Our target was the plasmid stabilization system protein ParE from Duganella sp. CF402, possibly a single domain of it.

Target sequence: MVPSGNGAPAKLVIHWSPQAKQALSDTLLRIDQQDPRTSRLVLQRLERVLAVLAVRPELGTQVSRTGFRRFFIPKTGHYIDYRILGDEILISKWRRLTRRRKN

Starting design, a nanobody: QVQLVESGGGLVQAGDSLRLSCAASGRTSSIRSMGWFRQAPGKERERVASIIVLVGLTDYADSVKGRFTISRDNAKRTLYLQMNTLKPEDTAVYYCAAEDYSGNLYWGQGTQVTVSS

The two are predicted to dock like this:
Amino acid sequence: MVPSGNGAPAKLVIHWSPQAKQALSDTLLRIDQQDPRTSRLVLQRLERVLAVLAVRPELGTQVSRTGFRRFFIPKTGHYIDYRILGDEILISKWRRLTRRRKN
Amino acid sequence: QVQLVESGGGLVQAGDSLRLSCAASGRTSSIRSMGWFRQAPGKERERVASIIVLVGLTDYADSVKGRFTISRDNAKRTLYLQMNTLKPEDTAVYYCAAEDYSGNLYWGQGTQVTVSS
Repeated sequence: MVPSGNGAPAKLVIHWSPQAKQALSDTLLRIDQQDPRTSRLVLQRLERVLAVLAVRPELGTQVSRTGFRRFFIPKTGHYIDYRILGDEILISKWRRLTRRRKN
Repeated sequence: QVQLVESGGGLVQAGDSLRLSCAASGRTSSIRSMGWFRQAPGKERERVASIIVLVGLTDYADSVKGRFTISRDNAKRTLYLQMNTLKPEDTAVYYCAAEDYSGNLYWGQGTQVTVSS
């Protein structure tokens, strides 16, 4: 009746919002037209980040909106925004990293 | 180093449904995308549907949109093609394919689908 409780730490299930899927799709399509090897690398780097976040979802930086976190995807110039919802992660955005203007 | 085995083909009548399965084994963690292709006698092999494994992004050939659905059970590492409202022109050998992150392509041996009127 009660779960044994002796398994490995639970991995959170990752879901993508339709908007985030579309944004990623647009990025991959643009890159594939130039260099398919680069789009494969982007997905590989994304996969590595998601594997880490599934176990340690708190690692992303909290952003100004309550409950949302941000994580940079190394060497891609992009980041994801996500929320932790119980035992799930919802990826809400895939966006190009922009720089604030400096003096 | 990825092996793909299709199943679920057969002979059906127009309007029927079929579900194809493709079991993946080997170094399946390296798979970037999977898809279904088909080849009718005397014709070139054509892409039917594809999926990017990490995200679940799908794409379909125009001739099958709204009738066929590609999906993947990540735990079982199995790719599916649900084929509804089958037509005689869907008759072909259907192949499962996978591409890894290095760009290598892997193919199954195919499963025959025959749709009679």

The structures and the effects described here were all computed, with each design judged on its predicted binding interface, and nothing was measured in a laboratory.

## Mutant 1: arginine 32 to tyrosine, leucine 57 to isoleucine

Should arginine 32 to tyrosine and leucine 57 to isoleucine be adopted together, the model predicted, the target would be held more tightly, by a plain margin. Residues here are counted straight along each chain. Binder residue 32 sits in the first binding loop, CDR1, and both its old and new side chains lay against the target's Arg40 and Leu43. Residue 57, in CDR2, kept its contact with the target's Ser25 but exchanged Lys21 for Leu24. One likely reason is that tyrosine offered Arg40 a neutral aromatic ring where arginine had offered a second positive charge. The pair was tested together, so neither substitution can claim the credit. Both went into the current lead.

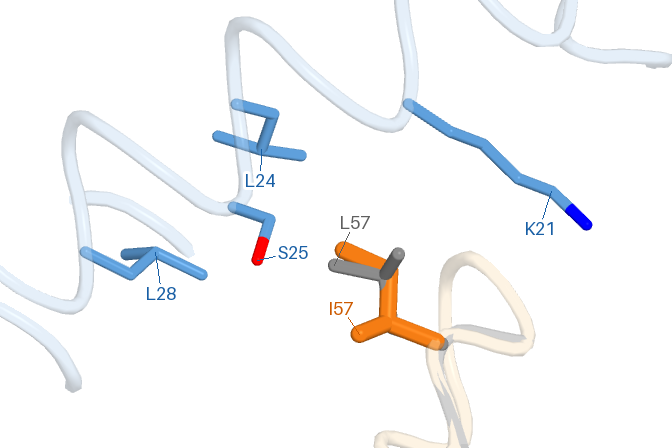
Leucine 57 to isoleucine, with the old side chain in gray, the new one in orange, and the target's Lys21, Leu24, Ser25 and Leu28 in blue. Dashes in these pictures mark polar contacts in a single prediction; the text counts only contacts that most of the models share.

## Mutant 2: leucine 54 to asparagine, tyrosine 101 to leucine

The next mutant carried leucine 54 to asparagine and tyrosine 101 to leucine, and its predicted affinity went down, by a large margin. In the current lead, Leu54 of CDR2 nestled among the target's Leu46, Glu47 and Leu50. Tyr101 of CDR3 covered Arg40, Leu43 and Gln44, and its backbone hydrogen-bonded to Arg40. In the mutant, the model could not place either new residue with confidence, so there were no new contacts to interpret. Polar asparagine probably suited the leucine-lined patch poorly, though the two changes cannot be separated. The lead stayed as it was.

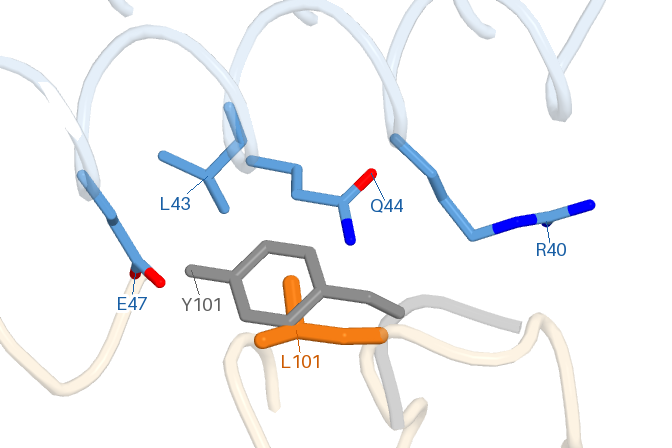
Tyrosine 101 to leucine, beside the target's Arg40, Leu43, Gln44 and Glu47.

## Mutant 3: tyrosine 32 to tryptophan

By the model's reckoning, the tyrosine 32 to tryptophan variant was a far weaker binder than the current lead. This was a single substitution, so the predicted loss belonged to it alone. Tyr32 had rested on the target's Arg40 and Leu43; tryptophan is also aromatic, but the model found no dependable position for it. Its larger double ring may simply have been too big for the space, which would mean that aromatic character alone was not enough here. We kept tyrosine.

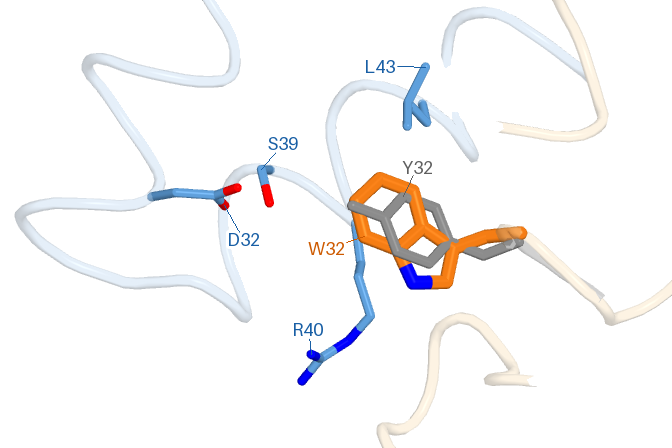
Tyrosine 32 to tryptophan, laid onto the earlier design's pose, with the target's Asp32, Ser39, Arg40 and Leu43.

## Mutant 4: leucine 54 to proline

Leucine 54 to proline was computed to be a heavy loss for binding. Again there was only one substitution to answer for it. Leu54 had reached the target's Leu46, Glu47 and Leu50 from CDR2, and the proline version gave no trustworthy placement at that spot. Proline's side chain closes back onto its own backbone and restricts how the chain can bend, so it may have disturbed the loop as well as shortening the greasy reach. Leucine remained in the lead.

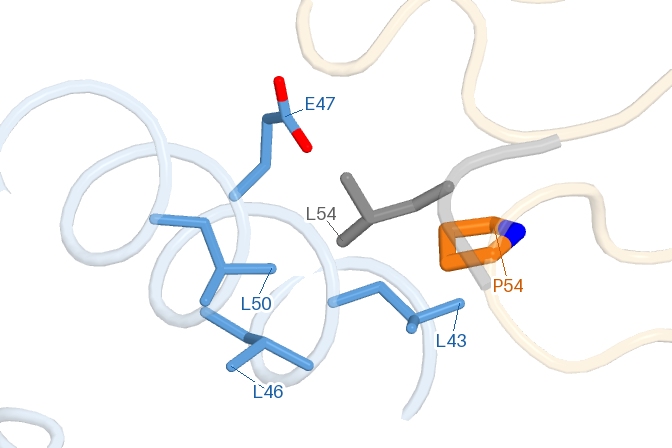
Leucine 54 to proline, near the target's Leu43, Leu46, Glu47 and Leu50.

## Mutant 5: aspartate 100 to asparagine, serine 102 to valine

Aspartate 100 to asparagine with serine 102 to valine weakened predicted binding, plainly but not drastically. These CDR3 residues flank Tyr101. Before the change, both made only slight contact with the target's Arg40. Asn100 still did, while Val102 had no lasting contact with the target. Replacing aspartate removed a negative charge near a positively charged arginine, which may have contributed, but the contacts were too thin to settle the matter or to divide the blame. Neither substitution was carried forward.

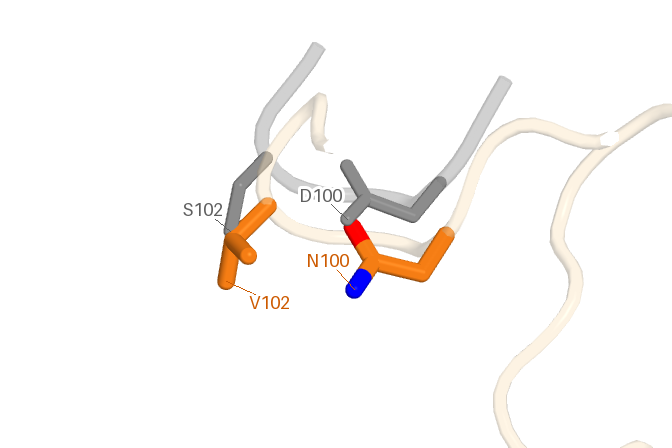
Aspartate 100 to asparagine and serine 102 to valine, with no target residue close enough to be drawn.

## Mutant 6: tyrosine 32 to phenylalanine, leucine 54 to tyrosine

Introduce tyrosine 32 to phenylalanine and leucine 54 to tyrosine, and what you got was a steep decline in predicted binding. The first substitution removed only a hydroxyl group from the residue facing the target's Arg40 and Leu43. The second put a bulky, partly polar ring where Leu54 had met Leu46, Glu47 and Leu50. Neither new side chain was placed with confidence. The larger ring at 54 seems the more disruptive change on size alone, but this mutant cannot prove it, and the phenylalanine was never tried by itself. The lead did not change.

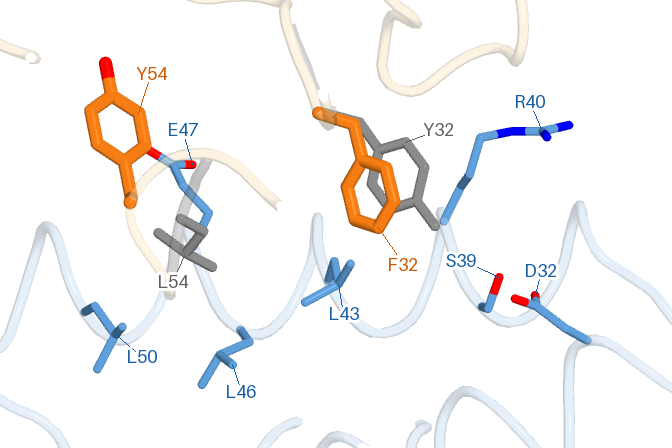
Leucine 54 to tyrosine and tyrosine 32 to phenylalanine, laid onto the earlier design's pose, with the target's Arg40, Leu43, Leu46, Glu47 and Leu50 among the residues drawn.

## Mutant 7: serine 30 to glycine, leucine 54 to isoleucine

Should serine 30 to glycine and leucine 54 to isoleucine be adopted, the prediction was that the target would be held much more tightly. Residue 30, in CDR1, had no steady contact with the target before or after. At 54, isoleucine kept the contacts with the target's Leu46 and Glu47, gave up Leu50 and picked up Leu43. Nearby, Tyr101 gained contact with Glu47, including a hydrogen bond. Isoleucine is as greasy as leucine but carries its bulk closer to the backbone, which may have suited this patch better. The contacts point towards residue 54, yet glycine 30 came along and its share is unknown. Both joined the lead.

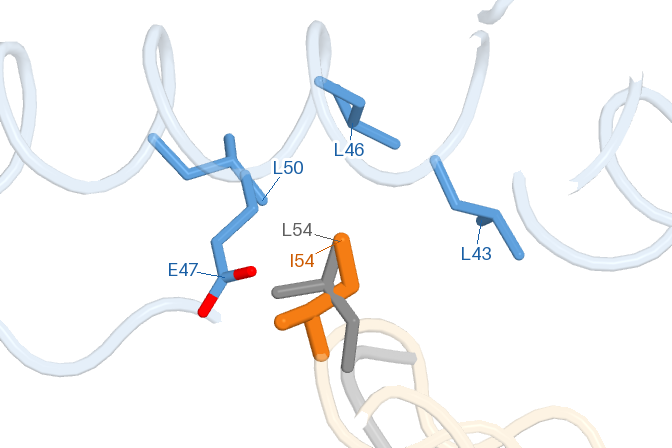
Leucine 54 to isoleucine, facing the target's Leu43, Leu46, Glu47 and Leu50.

## Mutant 8: isoleucine 31 to valine, serine 102 to aspartate

With isoleucine 31 to valine and serine 102 to aspartate in place, the predicted affinity was flat, about the same as the lead's. Residue 31, in CDR1, touched nothing on the target in any lasting way, and valine is only slightly smaller. Residue 102 still just grazed the target's Arg40. An added negative charge near an arginine might have been expected to help, but no firm contact formed, which probably explains why so little changed. With no gain to bank, the lead kept Ile31 and Ser102.

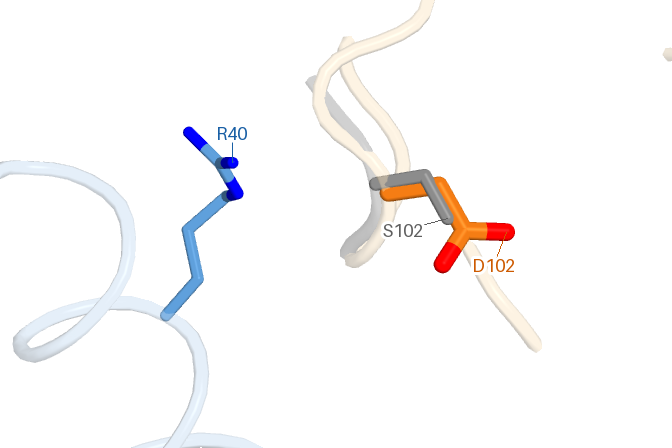
Serine 102 to aspartate, near the target's Arg40.

## Mutant 9: glycine 103 to arginine

By the model's reckoning, the glycine 103 to arginine variant was a much weaker binder than the current lead. Gly103, late in CDR3, had only brushed the target's Arg40. The new arginine lay against the target's Arg37, and the neighbouring Tyr101 lost its backbone hydrogen bond to Arg40. So this mutant gained a contact and still fell in the ranking. Two positive charges close together repel, and that is the likeliest reason. Glycine stayed.

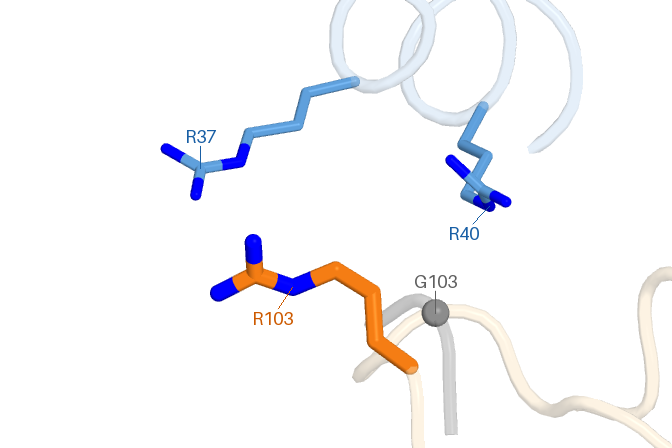
Glycine 103 to arginine, with the target's Arg37 and Arg40.

## Mutant 10: tyrosine 101 to valine

Tyrosine 101 to valine was, on prediction, a severe loss for binding. In the current lead Tyr101 covered the target's Arg40, Leu43, Gln44 and Glu47, hydrogen-bonded to Glu47, and made a backbone hydrogen bond to Arg40. The model could not settle on a position for valine. Valine is much smaller and has no hydroxyl, so it probably could not span that surface or replace the bond to Glu47. Nothing else was altered, so the predicted loss was down to this position. Tyrosine was retained.

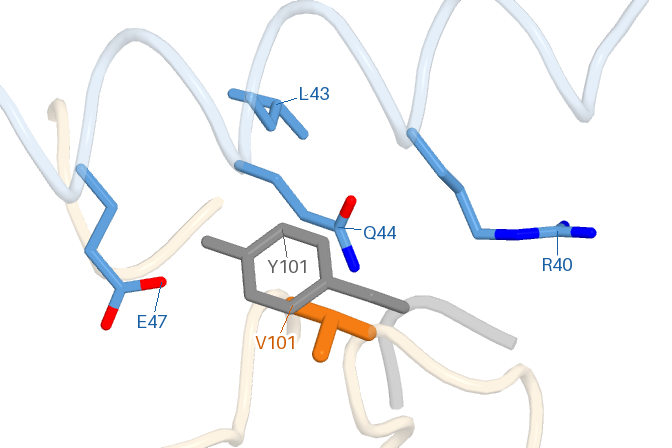
Tyrosine 101 to valine, beside the target's Arg40, Leu43, Gln44 and Glu47.

## Mutant 11: glutamate 99 to glutamine

Glutamate 99 to glutamine had almost no effect on predicted binding. Glu99, at the start of CDR3, formed a salt bridge with the target's Arg40. Glutamine is nearly the same size but uncharged, and it made no steady contact with the target at all. On paper, a lost salt bridge should cost something. Here the model charged almost nothing for it, perhaps because Arg40 was still covered by other binder residues. The lead kept its glutamate.

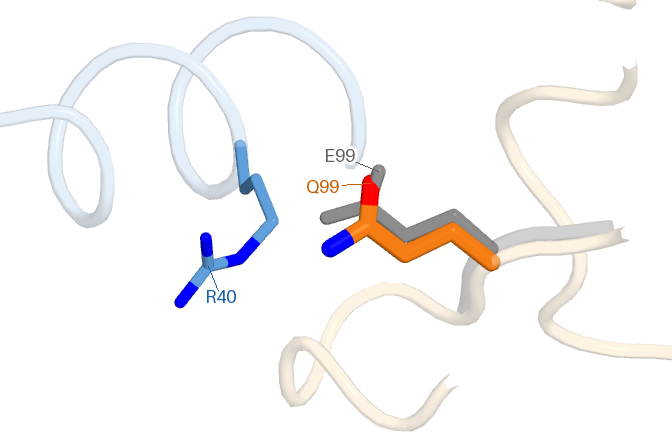
Glutamate 99 to glutamine, near the target's Arg40.

## Mutant 12: isoleucine 52 to leucine, glycine 56 to alanine

Introduce isoleucine 52 to leucine and glycine 56 to alanine, and what you got was a large predicted decline in binding. Both residues are in CDR2. Ile52 had sat firmly against the target's Leu43, whereas Leu52 made only passing contact with Leu28 and Leu43. Residue 56 merely skimmed Lys21 in both versions. Tyr101 also lost its hydrogen bond to Glu47. The weakened contact at 52 suggests that the shape of a greasy side chain mattered there as well as its greasiness, although alanine 56 may have played a part. Neither was kept.

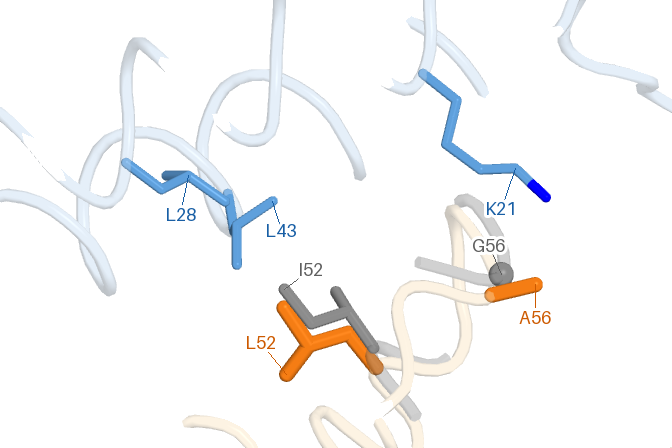
Isoleucine 52 to leucine and glycine 56 to alanine, with the target's Lys21, Leu28 and Leu43.

## Mutant 13: valine 53 to leucine

Should valine 53 to leucine be adopted, the model expected the target to be held more tightly, a plain improvement. Residue 53 is in CDR2, between two residues that do face the target, yet neither valine nor leucine made a steady contact with it. The contacts therefore do not explain the gain. Since this substitution was made alone, the predicted benefit was its own, and leucine 53 entered the lead.

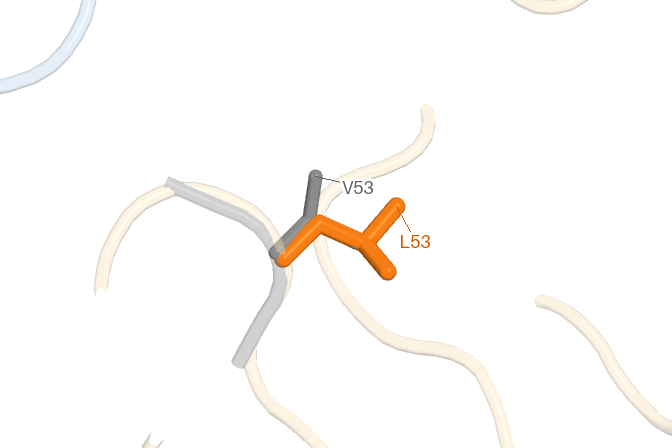
Valine 53 to leucine, with no target residue close enough to be drawn.

## Mutant 14: tyrosine 32 to glutamate, isoleucine 57 to phenylalanine

For tyrosine 32 to glutamate with isoleucine 57 to phenylalanine, predicted affinity dropped sharply. Tyr32 had covered the target's Arg40 and Leu43, and Ile57 had rested on Lys21, Leu24 and Ser25. Neither replacement was placed reliably. Glutamate's negative charge might look attractive beside Arg40, but it gives up the ring that also covered greasy Leu43, while phenylalanine was a much bulkier fit at 57. Which substitution did more harm is unknown. The lead stood.

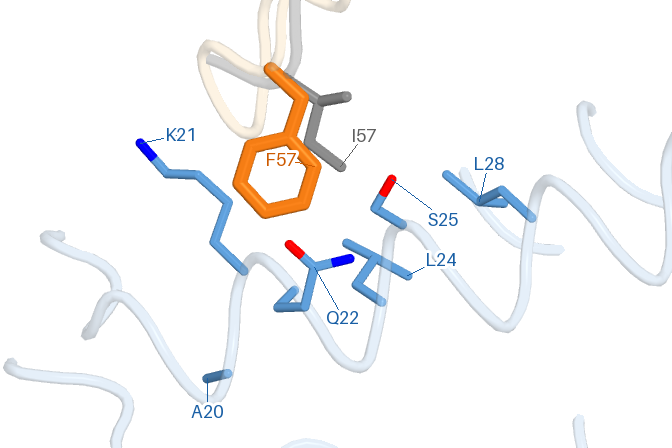
Isoleucine 57 to phenylalanine, laid onto the earlier design's pose, with the target's Lys21, Leu24, Ser25 and Leu28 among the residues drawn.

## Mutant 15: tyrosine 101 to leucine, serine 102 to alanine

By the model's reckoning, the variant with tyrosine 101 to leucine and serine 102 to alanine was a far weaker binder than the current lead. This time leucine 101 could be placed. It kept the backbone hydrogen bond to the target's Arg40, but its side chain reached only Gln44, losing Arg40, Leu43 and Glu47. Residue 102 still only grazed Arg40. The likely reason is that leucine lacks both the ring and the hydroxyl, so the backbone bond was left with little support. Tyr101 and Ser102 stayed.

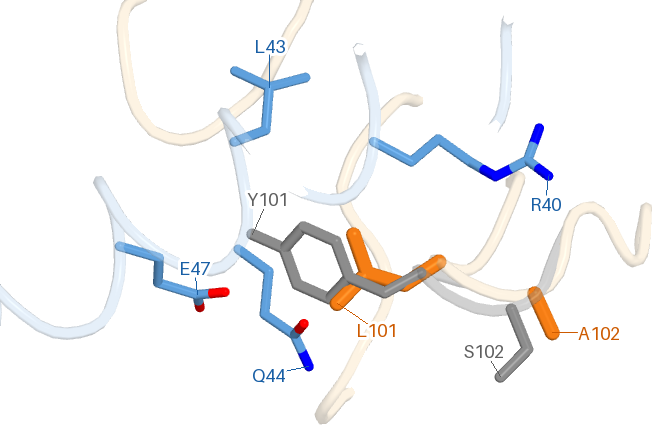
Tyrosine 101 to leucine and serine 102 to alanine, with the target's Arg40, Leu43, Gln44 and Glu47.

## Mutant 16: tyrosine 32 to aspartate, isoleucine 52 to asparagine

Tyrosine 32 to aspartate plus isoleucine 52 to asparagine was predicted to be a large loss for binding. Both original residues leaned on the target's Leu43, and Tyr32 covered Arg40 too. The replacements were small and polar, and the model had no firm position for either. Trading two greasy contacts for polar groups beside a leucine probably hurt, but the shares cannot be split. Neither substitution was adopted.

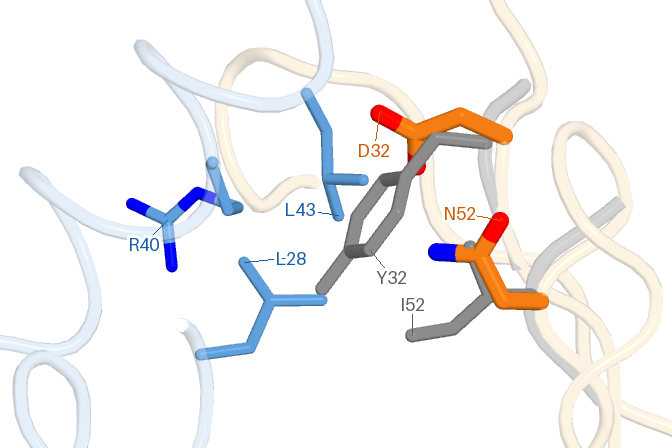
Tyrosine 32 to aspartate and isoleucine 52 to asparagine, laid onto the earlier design's pose, with the target's Leu28, Arg40 and Leu43.

## Mutant 17: tyrosine 101 to phenylalanine, serine 102 to threonine

Tyrosine 101 to phenylalanine with serine 102 to threonine weakened predicted binding, by a plain margin. Phe101 kept the backbone hydrogen bond to the target's Arg40 and still covered Leu43, Gln44 and Glu47. What disappeared was the hydrogen bond to Glu47, along with the side chain's contact with Arg40. Thr102, like serine, barely met Arg40. Phenylalanine has no hydroxyl, so the missing bond is a reasonable explanation, with threonine's part left open. The lead kept tyrosine and serine.

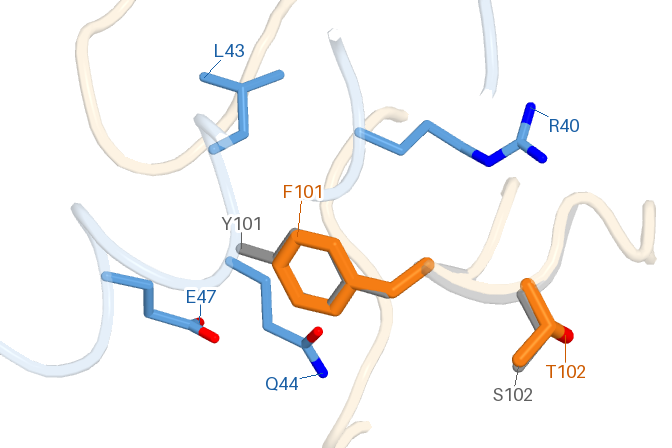
Tyrosine 101 to phenylalanine and serine 102 to threonine, with the target's Arg40, Leu43, Gln44 and Glu47.

## Mutant 18: glycine 103 to glutamine

Introduce glycine 103 to glutamine, and what you got was a plain decline in predicted binding. Glutamine carries no charge, so repulsion could not be blamed this time. It lay firmly against the target's Arg40, yet Tyr101 again lost its backbone hydrogen bond to that same residue. Perhaps any sizeable side chain at 103 crowds this stretch of CDR3. Glycine stayed, and the lead was unchanged.

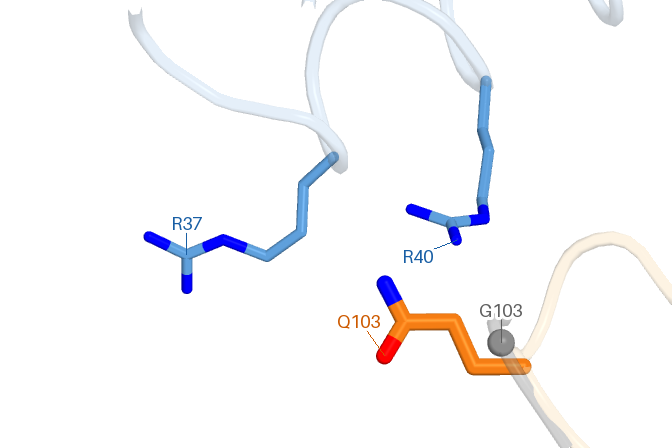
Glycine 103 to glutamine, with the target's Arg37 and Arg40.

## What this target wants from a binder

The best design overall was the lead that emerged from mutant 13, predicted to bind far better than the starting design. It carried glycine 30, tyrosine 32, leucine 53, isoleucine 54 and isoleucine 57.

Final design: QVQLVESGGGLVQAGDSLRLSCAASGRTSGIYSMGWFRQAPGKERERVASIILIVGITDYADSVKGRFTISRDNAKRTLYLQMNTLKPEDTAVYYCAAEDYSGNLYWGQGTQVTVSS

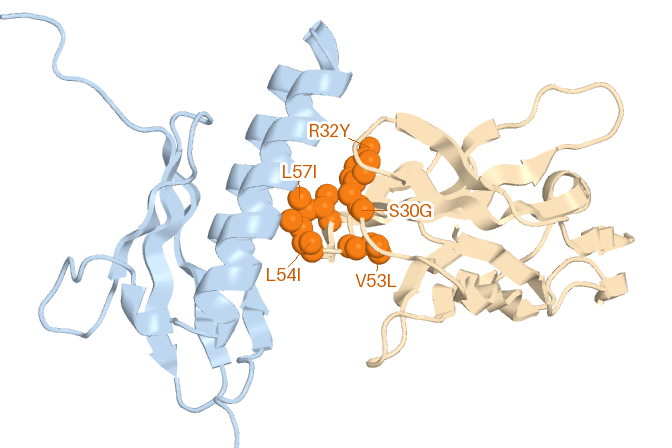
The whole final complex, with the target in pale blue, the binder in pale orange, and the side chains that differ from the start as orange spheres.

The predictions favored a greasy CDR2 set against the target's helices. Position 54 wanted a compact, branched greasy side chain against Leu46 and Glu47: isoleucine did best, though it arrived with glycine 30, and proline failed alone. Isoleucine also looked right at 52, against Leu43, and at 57, against Lys21, Leu24 and Ser25, although every test at those two positions was paired. Val55, never varied, rested on the target's Trp16 and Leu24. Leucine 53 helped for reasons the contacts do not show.

Tyrosine was the favored residue at 101, where its ring, its hydroxyl and its backbone all met the target; valine failed alone, and leucine and phenylalanine fell short in company. Tyrosine also suited 32, over Arg40 and Leu43. Tryptophan there was clearly worse, while the acidic residues and phenylalanine did badly only in mixed mutants.

Glycine was best left at 103, where a positive charge beside Arg37 looked especially costly. The salt bridge from Glu99 to Arg40 appeared dispensable. What the predictions advised against, then, was polar or oversized side chains in the greasy patch, and trusting a new contact or an opposite charge to pay for itself.